A binder for this site on the lysozyme inhibitor LprI-like N-terminal domain-containing protein from Pseudomonadota faces a problem of mixed chemistry. Helices and adjoining loops place hydrophobic side chains beside two carboxylates, an arginine and a pair of histidines. Covering the hydrophobic surface displaces water from polar neighbours, which then need new partners.

The target sequence is: MTGPRAAALALALCLGGTAAWAQAGGACRPGGSVEETNACAVRDYQEADTALQILYGDVMRALSAHERPALRQDHQAWQRARITQCKQAQRAQEQRPEWPRLYHECLVAQTRARRQALMHWLHHGEAPPHNE

The starting binder is a nanobody, numbered sequentially along its chain rather than by an antibody scheme: QVQLQESGGGLVQPGGSLRLSCAASGFTFSSAVMYWVRQAPEKGLEWVSTIVPPGGRTYYKESVKGRFTVSRDNAKNTLYLQMNSLKPEDAAQYYCATRVFVPRRGRRLYRGQGTQVTVSS

Co-folded model of the target and the binder:
């Protein structure tokens, strides 16, 4: 499987397991090996990101056509910043076997923090004040 | 013109339950995001809950999550708030609300007159 569909199917298989089972390693086990705890952080990120995308979609549906472009630009910029910030924050650890966990834990923290800003958009139709 | 009328408030003891209703007219209720907000004396307006159309997803202030349930009946243009395990800090005037984008004024909150919830022993 190649491309984005293969990645999406792999995510679903981690949650449901559908076709050929071939447990190829990378199963999440809290307190397990480095590989297993890396897999836990990836799964936690996928869950947090999915929940955020659902909220983003709800906010977009709630906004008027006049309000949507500002949120779209703001959210796209935030998505890029999340990646850049977490890669920068974990740069010194890139050679360590646990780097995927550290990177995805950073992504989870940023993704969960973003929920407050999206709730503000849902309620007010505009970005939160800058110092938030 | 947006019209909202809340009802179902009253006096209840701690741990008790109330169900609030909000009759809506003057807008397409089934496509509107609806809110419950509340105000206690000497406090500002506080967000309680949000329900997005058509009604499948709900959001709650953390202090009421698990105790309050927002729902809607789009056929009756009615919003509900089921309040269980009520606490003294829940005592407030409760309003249903919606937001409408008004050109040159931005998104405005419209609310009803409210219904009083009093929690006392």
């Amino acid at each position: 499987m190649t491309g984005p569909r293969a990645a999406a199917l792999a995510l679903a298989l981690c949650l449901g397991g559908t076709a050929a089972w071939a447990q190829a390693g990378g199963a999440c086990r809290p307190g397990g090996s480095v590989e297993e705890t890396n897999a836990c952080a990836v799964r936690d990120y996928q869950e947090a990101d999915t929940a955020l995308q659902i909220l983003y979609g709800d906010v977009m549906r709630a906004l008027s056509a006049h309000e949507r472009p500002a949120l779209r630009q703001d959210h796209q910029a935030w998505q890029r910043a999340r990646i850049t910030q977490c890669k920068q924050a974990q740069r010194a650890q890139e050679q360590r076997p646990e780097w995927p966990r550290l990177y995805h834990e950073c992504l989870v923290a940023q993704t969960r923090a973003r929920r407050q800003a999206l709730m503000h958009w849902l309620h007010h139709g505009e970005a939160p004040p800058h110092n938030e | 013109q947006v019209q909202l009328q809340e009802s179902g408030g009253g006096l209840v003891q701690p741990g008790g339950s109330l169900r609030l209703s909000c009759a809506a007219s003057g807008f397409t209720f089934s496509s509107a995001v609806m809110y419950w907000v509340r105000q206690a004396p000497e406090k500002g307006l506080e967000w309680v809950s949000t329900i997005v159309p058509p009604g499948g997803r709900t959001y709650y202030k953390e202090s009421v999550k698990g105790r309050f349930t927002v729902s809607r009946d789009n056929a009756k243009n009615t919003l509900y708030l089921q309040m269980n395990s009520l606490k003294p800090e829940d005592a407030a005037q409760y309003y249903c609300a919606t937001r409408v984008f008004v050109p040159r004024r931005g998104r405005r909150l419209y609310r009803g007159q409210g219904t009083q919830v009093t929690v006392s022993s």

All structures and binding effects described here are computed, not measured.

At the start, the binder's CDR2 residues Val52, Arg57 and Tyr59 gather around target Asp58. Binder Tyr35, Trp47, Thr50 and Arg99 meet target His123, while Arg107 in CDR3 pairs with target Glu67. Each round is compared with the best design so far, called the reference.

## Round 1: V100P

With V100P in CDR3, the modelled interaction gets stronger, and the variant becomes the reference. Neither valine nor proline holds a lasting contact with the target. Elsewhere, binder Arg99 gains a hydrogen bond to target His124 and binder Val52 reaches target Leu122, while binder Val33 leaves target Ala62. Proline restricts the backbone, so it may act by shaping the loop.

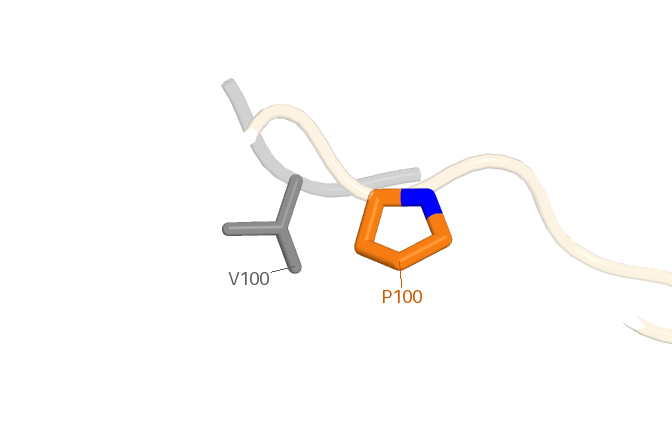
V100P, with the old side chain gray and the new one orange; target residues, blue in other close-ups, are too distant to draw. Here and below, any dashes link polar atoms that lie close in one sampled model; the text counts only contacts that most of the models share.

## Round 2: R99K

R99K leaves predicted binding about unchanged, so Arg99 stays. Lysine keeps this CDR3 position's hydrogen bonds to the target's His123 backbone and His124, but no longer rests against His123. Another long, positive hydrogen-bond donor appears adequate in this setting.

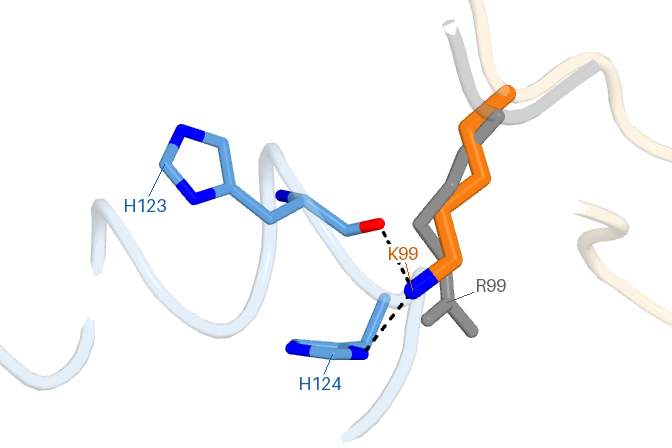
R99K beside target His123 and His124.

## Round 3: R107F+L109R

The CDR3 pair R107F+L109R gives a better predicted binder and is carried forward. Binder position 107 trades its salt bridge with target Glu67 and contact with His124 for packing against Ser64. Binder Arg109 packs against and hydrogen-bonds to target His124, where leucine had no stable partner, and binder Arg99 takes over the Glu67 salt bridge. The loop seems to redistribute its work, though neither substitution can be credited alone.

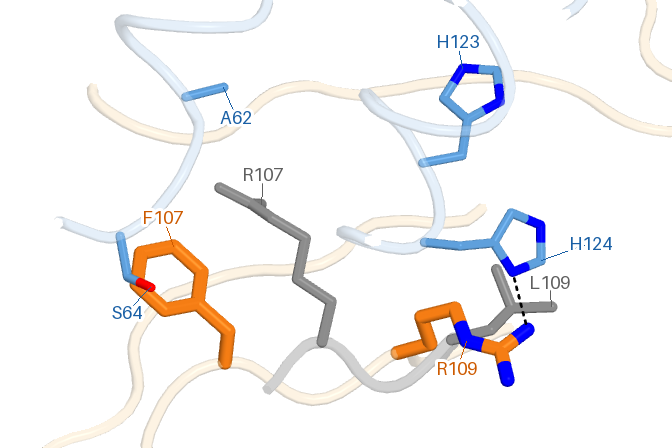
R107F+L109R with target Ala62, Ser64, His123 and His124, the old binder overlaid on the new pose.

## Round 4: F107R+R109E

F107R+R109E strengthens the modelled interaction and sets the new reference. The restored binder Arg107 hydrogen-bonds to the backbone of target Ala62, replacing the ring's contact with Ser64. Binder Glu109 keeps both kinds of contact with target His124, and binder Arg99 gains a bond to that histidine's backbone. Histidine can donate or accept hydrogen bonds, which may explain how it partners side chains of either charge.

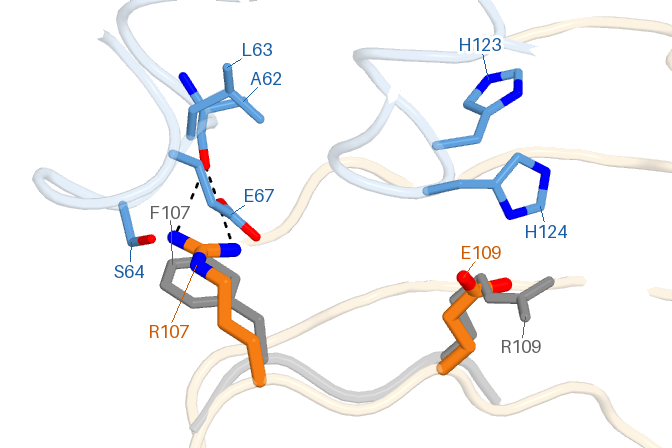
F107R+R109E among target Ala62, Ser64, Glu67 and His124.

## Round 5: Y35Q+R107W

Y35Q+R107W makes a far poorer predicted binder and is dropped. In CDR1, Gln35 preserves tyrosine's packing against target His123 and adds a hydrogen bond. Binder Trp107 lies against target Ser64, giving up the bond to Ala62, and binder Arg99 loses its bond to the target's His124 backbone. The added hydrogen bond apparently cannot offset these losses, although either substitution could be responsible.

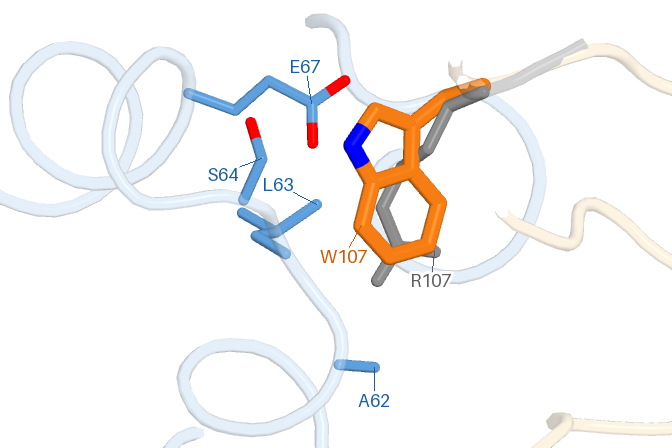
R107W near target Ala62, Leu63, Ser64 and Glu67.

## Round 6: P100V+R107F

The modelled interaction gets weaker with P100V+R107F, and the reference stands. Binder position 100 still has no stable contact, but the nanobody adopts a different pose. Its Phe107 lies against target Val42, Tyr45, Gln46 and His104, whereas arginine bonded to Ala62. A looser loop and a lost polar anchor could both contribute.

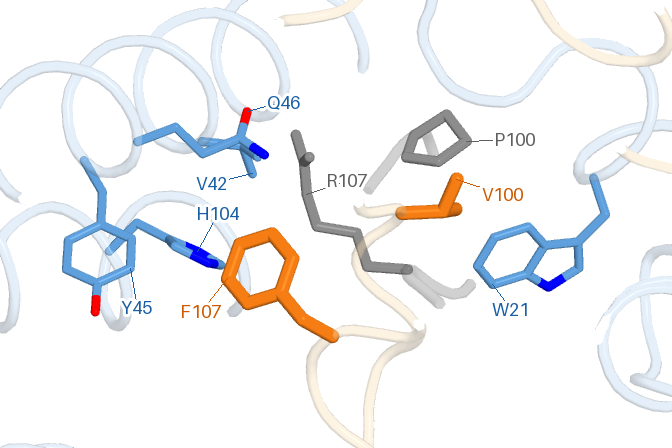
P100V+R107F with target Val42, Tyr45, Gln46 and His104, the old binder overlaid on the new pose.

## Round 7: R57P

R57P in CDR2 greatly weakens the modelled interaction and is not kept. Binder Arg57 lies along target Ile54 and Asp58 and forms a salt bridge with the latter, despite the nearby positive charge of target Arg61. The variant cannot be placed reliably, so its contacts are unknown. Losing charge and reach is a plausible cause, as is proline's backbone constraint.

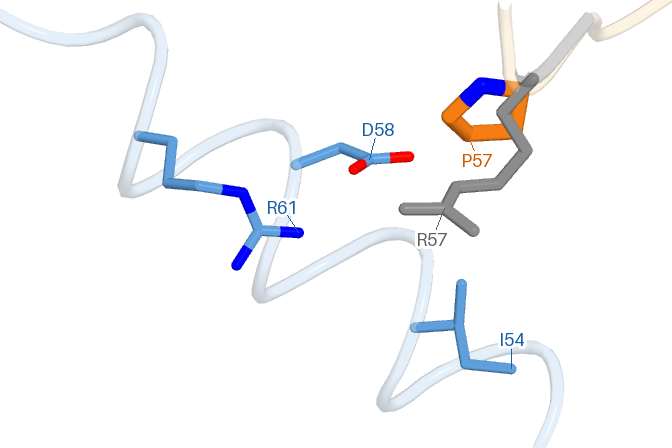
R57P overlaid on the reference pose, with target Ile54, Asp58 and Arg61.

## Round 8: R57W+R99Q

A much poorer predicted binder results from R57W+R99Q, and both arginines stay. In the reference, binder Arg57 and Arg99 pair with target Asp58 and Glu67, respectively. Neither neutral replacement can form a salt bridge, which may explain the decline, but the variant's pose is too uncertain to interpret.

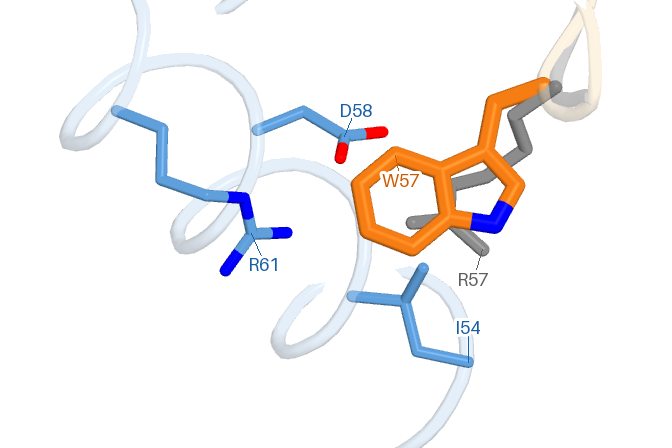
R57W overlaid on the reference pose, with target Ile54, Asp58 and Arg61.

## Round 9: V52N+R57S

With V52N+R57S, the modelled interaction gets far weaker, and the pair is discarded. Both new CDR2 side chains hydrogen-bond to target Asp58, replacing valine's packing and arginine's packing and salt bridge. The pose shifts, and binder Glu109 loses hold of target His124. Small neutral donors seem a poor exchange for charge and surface coverage.

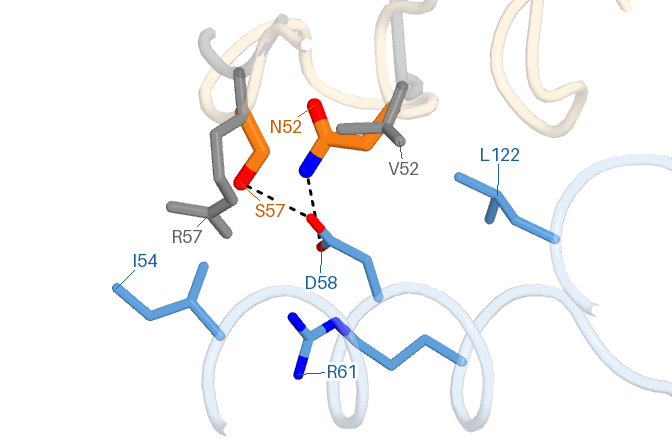
V52N+R57S with target Ile54, Asp58, Arg61 and Leu122.

## Round 10: V52I+E109L

V52I+E109L is a far poorer predicted binder and is set aside. Binder Ile52 touches target Leu122, whereas valine touched Asp58. Binder Leu109 loses glutamate's contacts with target His124, and the salt bridge from binder Arg99 to target Glu67 disappears. This fits rounds 3 and 4, whose net substitution L109E is favorable, but Ile52 may add its own cost.

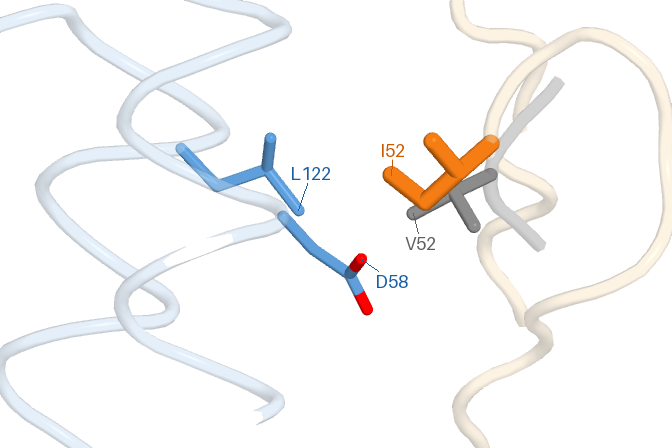
V52I near target Asp58 and Leu122.

## Round 11: Y35F+Y59R

Predicted binding weakens sharply with Y35F+Y59R, so both tyrosines remain. In the reference, binder Tyr35 rests against target His123, while binder Tyr59 covers target Leu55 and Met119 and hydrogen-bonds to Asp58. Arginine may be ill suited to that combined hydrophobic and polar role. However, the variant has no dependable pose, and the two effects cannot be separated.

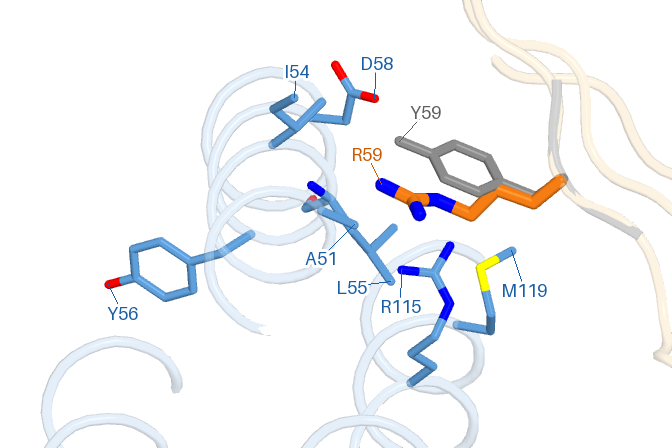
Y59R overlaid on the reference pose, with target residues including Leu55, Asp58, Arg115 and Met119.

## Round 12: R107T

R107T weakens the modelled interaction and is not adopted. Binder Arg107 hydrogen-bonds to the backbone of target Ala62, whereas threonine finds no lasting partner. This single substitution isolates the value of arginine here. Threonine can also donate a hydrogen bond, but is probably too short to deliver it.

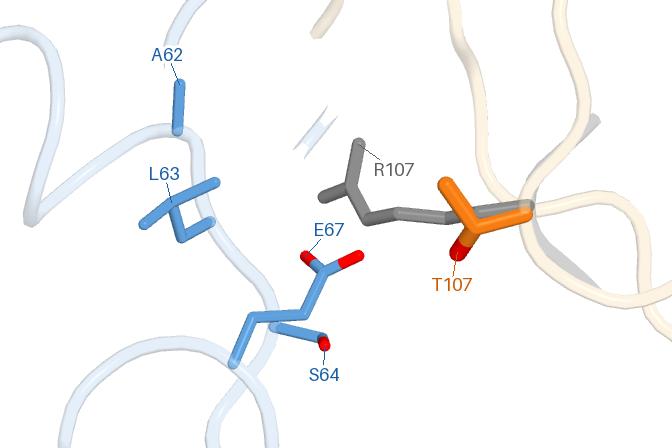
R107T near target Ala62, Leu63, Ser64 and Glu67.

## Round 13: T50E+R99M

T50E+R99M yields a much poorer predicted binder, leaving the reference in place. In CDR2, Glu50 retains threonine's hydrogen bond to target His123 but packs against Leu122 and His123 instead of Met119. Binder Met99 touches target His123 and His124 without arginine's salt bridge or backbone bond. Binder Arg107 switches from target Ala62 to Glu67. Lost polar contacts, or the cost of partly burying a new carboxylate, could explain the result.

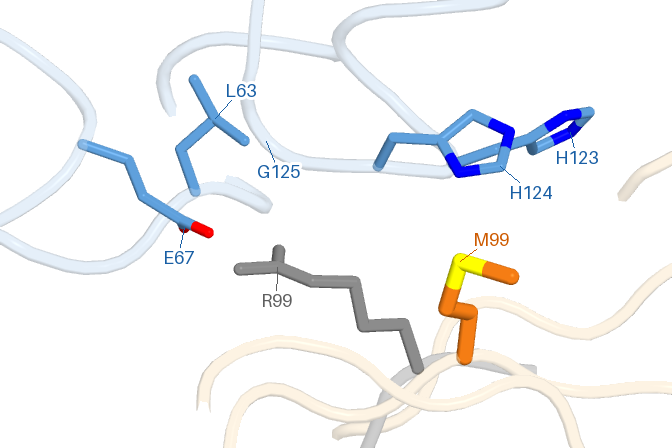
R99M with target Glu67, His123, His124 and their neighbours.

## Round 14: R105L+R107F

Under R105L+R107F in CDR3, the modelled interaction gets much weaker, and neither substitution is kept. Binder position 105 has no persistent contact before or after. The pose shifts, with binder Phe107 meeting target Val42, Tyr45, Gln46 and His104 in place of arginine's bond to Ala62. Phe107 also appears in round 3's improvement, so its effect may depend on the accompanying residues.

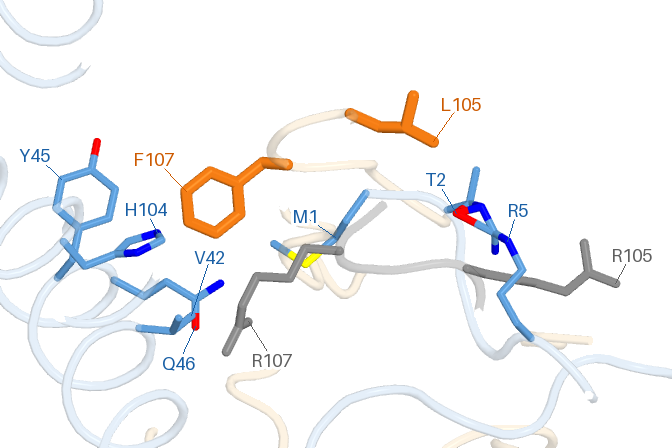
R105L+R107F with target residues including Val42, Tyr45, Gln46 and His104, the old binder overlaid on the new pose.

## Round 15: E109N

E109N makes little difference to predicted binding, and Glu109 stays. Asparagine only grazes target His123 and His124, whereas glutamate packs against and hydrogen-bonds to His124. Neither the charge nor that bond therefore seems essential. The contacts do not explain why asparagine serves where leucine does less well.

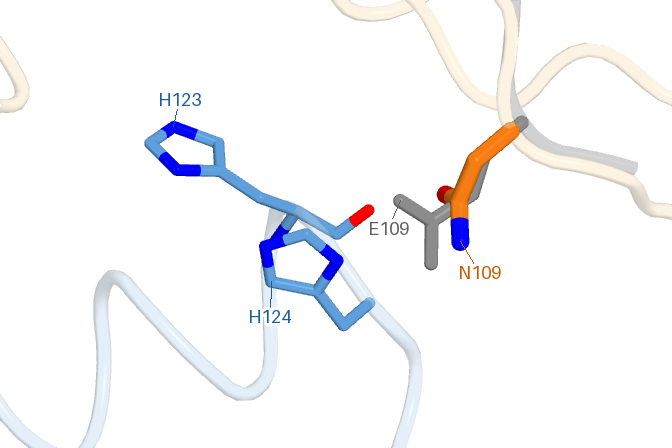
E109N beside target His123 and His124.

## Round 16: R107I+E109N

The combination R107I+E109N is a far poorer predicted binder and is dropped. Binder Ile107 sits against target Ser64 without bonding to Ala62, while binder Asn109 again just brushes the histidines. Because E109N alone is about neutral, the loss points to R107I, at least alongside Asn109. Isoleucine's side chain has no donor to offer the target backbone.

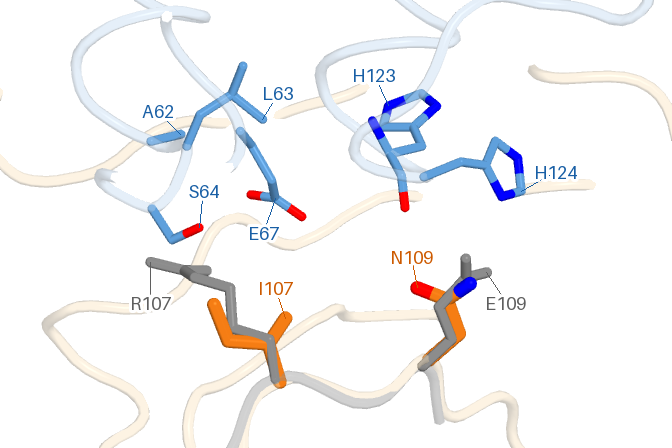
R107I+E109N with target Ala62, Ser64, Glu67, His123 and His124.

## Round 17: V52K

V52K makes the modelled interaction far weaker, so valine stays. Binder Val52 fits against target Asp58, and the lysine variant has no reliable placement. Although its charge complements aspartate, lysine may be too long for a space shared with binder Arg57 and Tyr59.

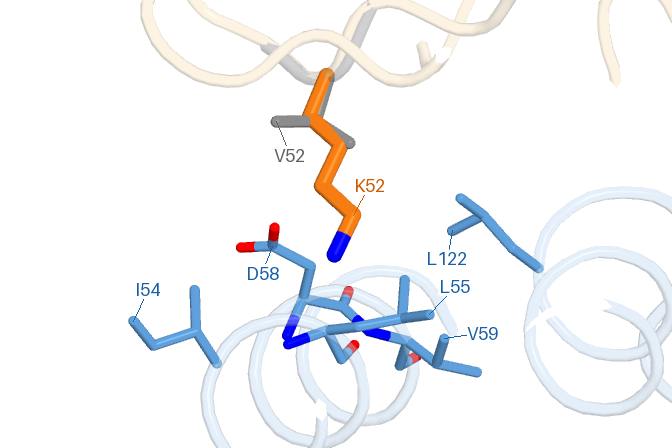
V52K overlaid on the reference pose, with target Ile54, Leu55, Asp58, Val59 and Leu122.

## Round 18: V33I+R99F

V33I+R99F produces a much poorer predicted binder and is not retained. In CDR1, Ile33 keeps valine's contact with target Leu122 and adds Ala62. Binder Phe99 lies against target His123 and His124 but cannot reproduce arginine's polar bonds, and binder Glu109 disengages from His124. The resemblance to round 13 suggests that losing Arg99 matters, without clearing Ile33.

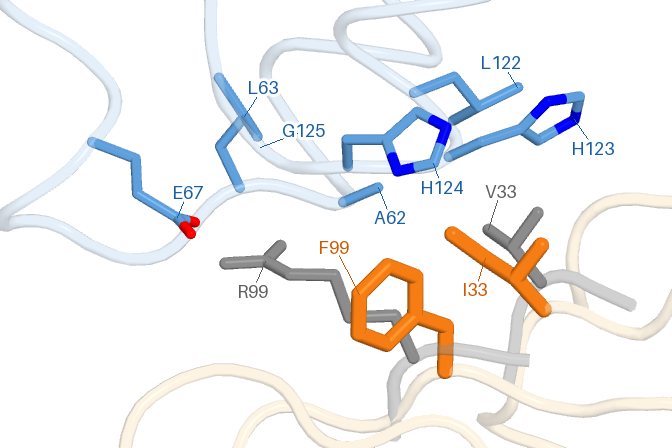
V33I+R99F with target Ala62, Glu67, Leu122, His123 and His124.

## What the predictions favor

The best design overall comes from round 4. It differs from the start by V100P+L109E and is a far better predicted binder, with a confidently modelled interface.

Its sequence is: QVQLQESGGGLVQPGGSLRLSCAASGFTFSSAVMYWVRQAPEKGLEWVSTIVPPGGRTYYKESVKGRFTVSRDNAKNTLYLQMNSLKPEDAAQYYCATRPFVPRRGRREYRGQGTQVTVSS

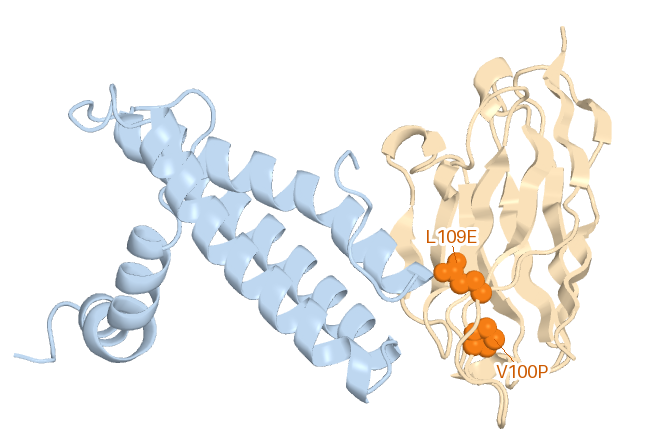
The final complex, with the target pale blue, the binder pale orange and side chains that differ from the start as orange spheres.

Around target Asp58, the predictions favor a CDR2 that combines charge with packing: Arg57 for the salt bridge, compact Val52 beside it, and Tyr59 to supply a hydrogen bond while covering target Leu55 and Met119. Binder Val33, Tyr35, Trp47 and Thr50 cover the target's Met119, Leu122 and His123 with small and aromatic side chains, though none is tested alone.

In CDR3, they favor proline at 100, a long positive donor at 99 near target Glu67 and His124, and arginine at 107 to reach the backbone of target Ala62. Binder position 109 does about equally well with polar glutamate or asparagine.

The predictions argue against proline at binder position 57, lysine at 52, and threonine or isoleucine at 107. Every variant that removes the positive charge at 57 or 99 is also a far poorer predicted binder, although most carry a second substitution. On this mixed surface, the favored designs cover the hydrophobic side chains while keeping partners for the target's carboxylates and backbone.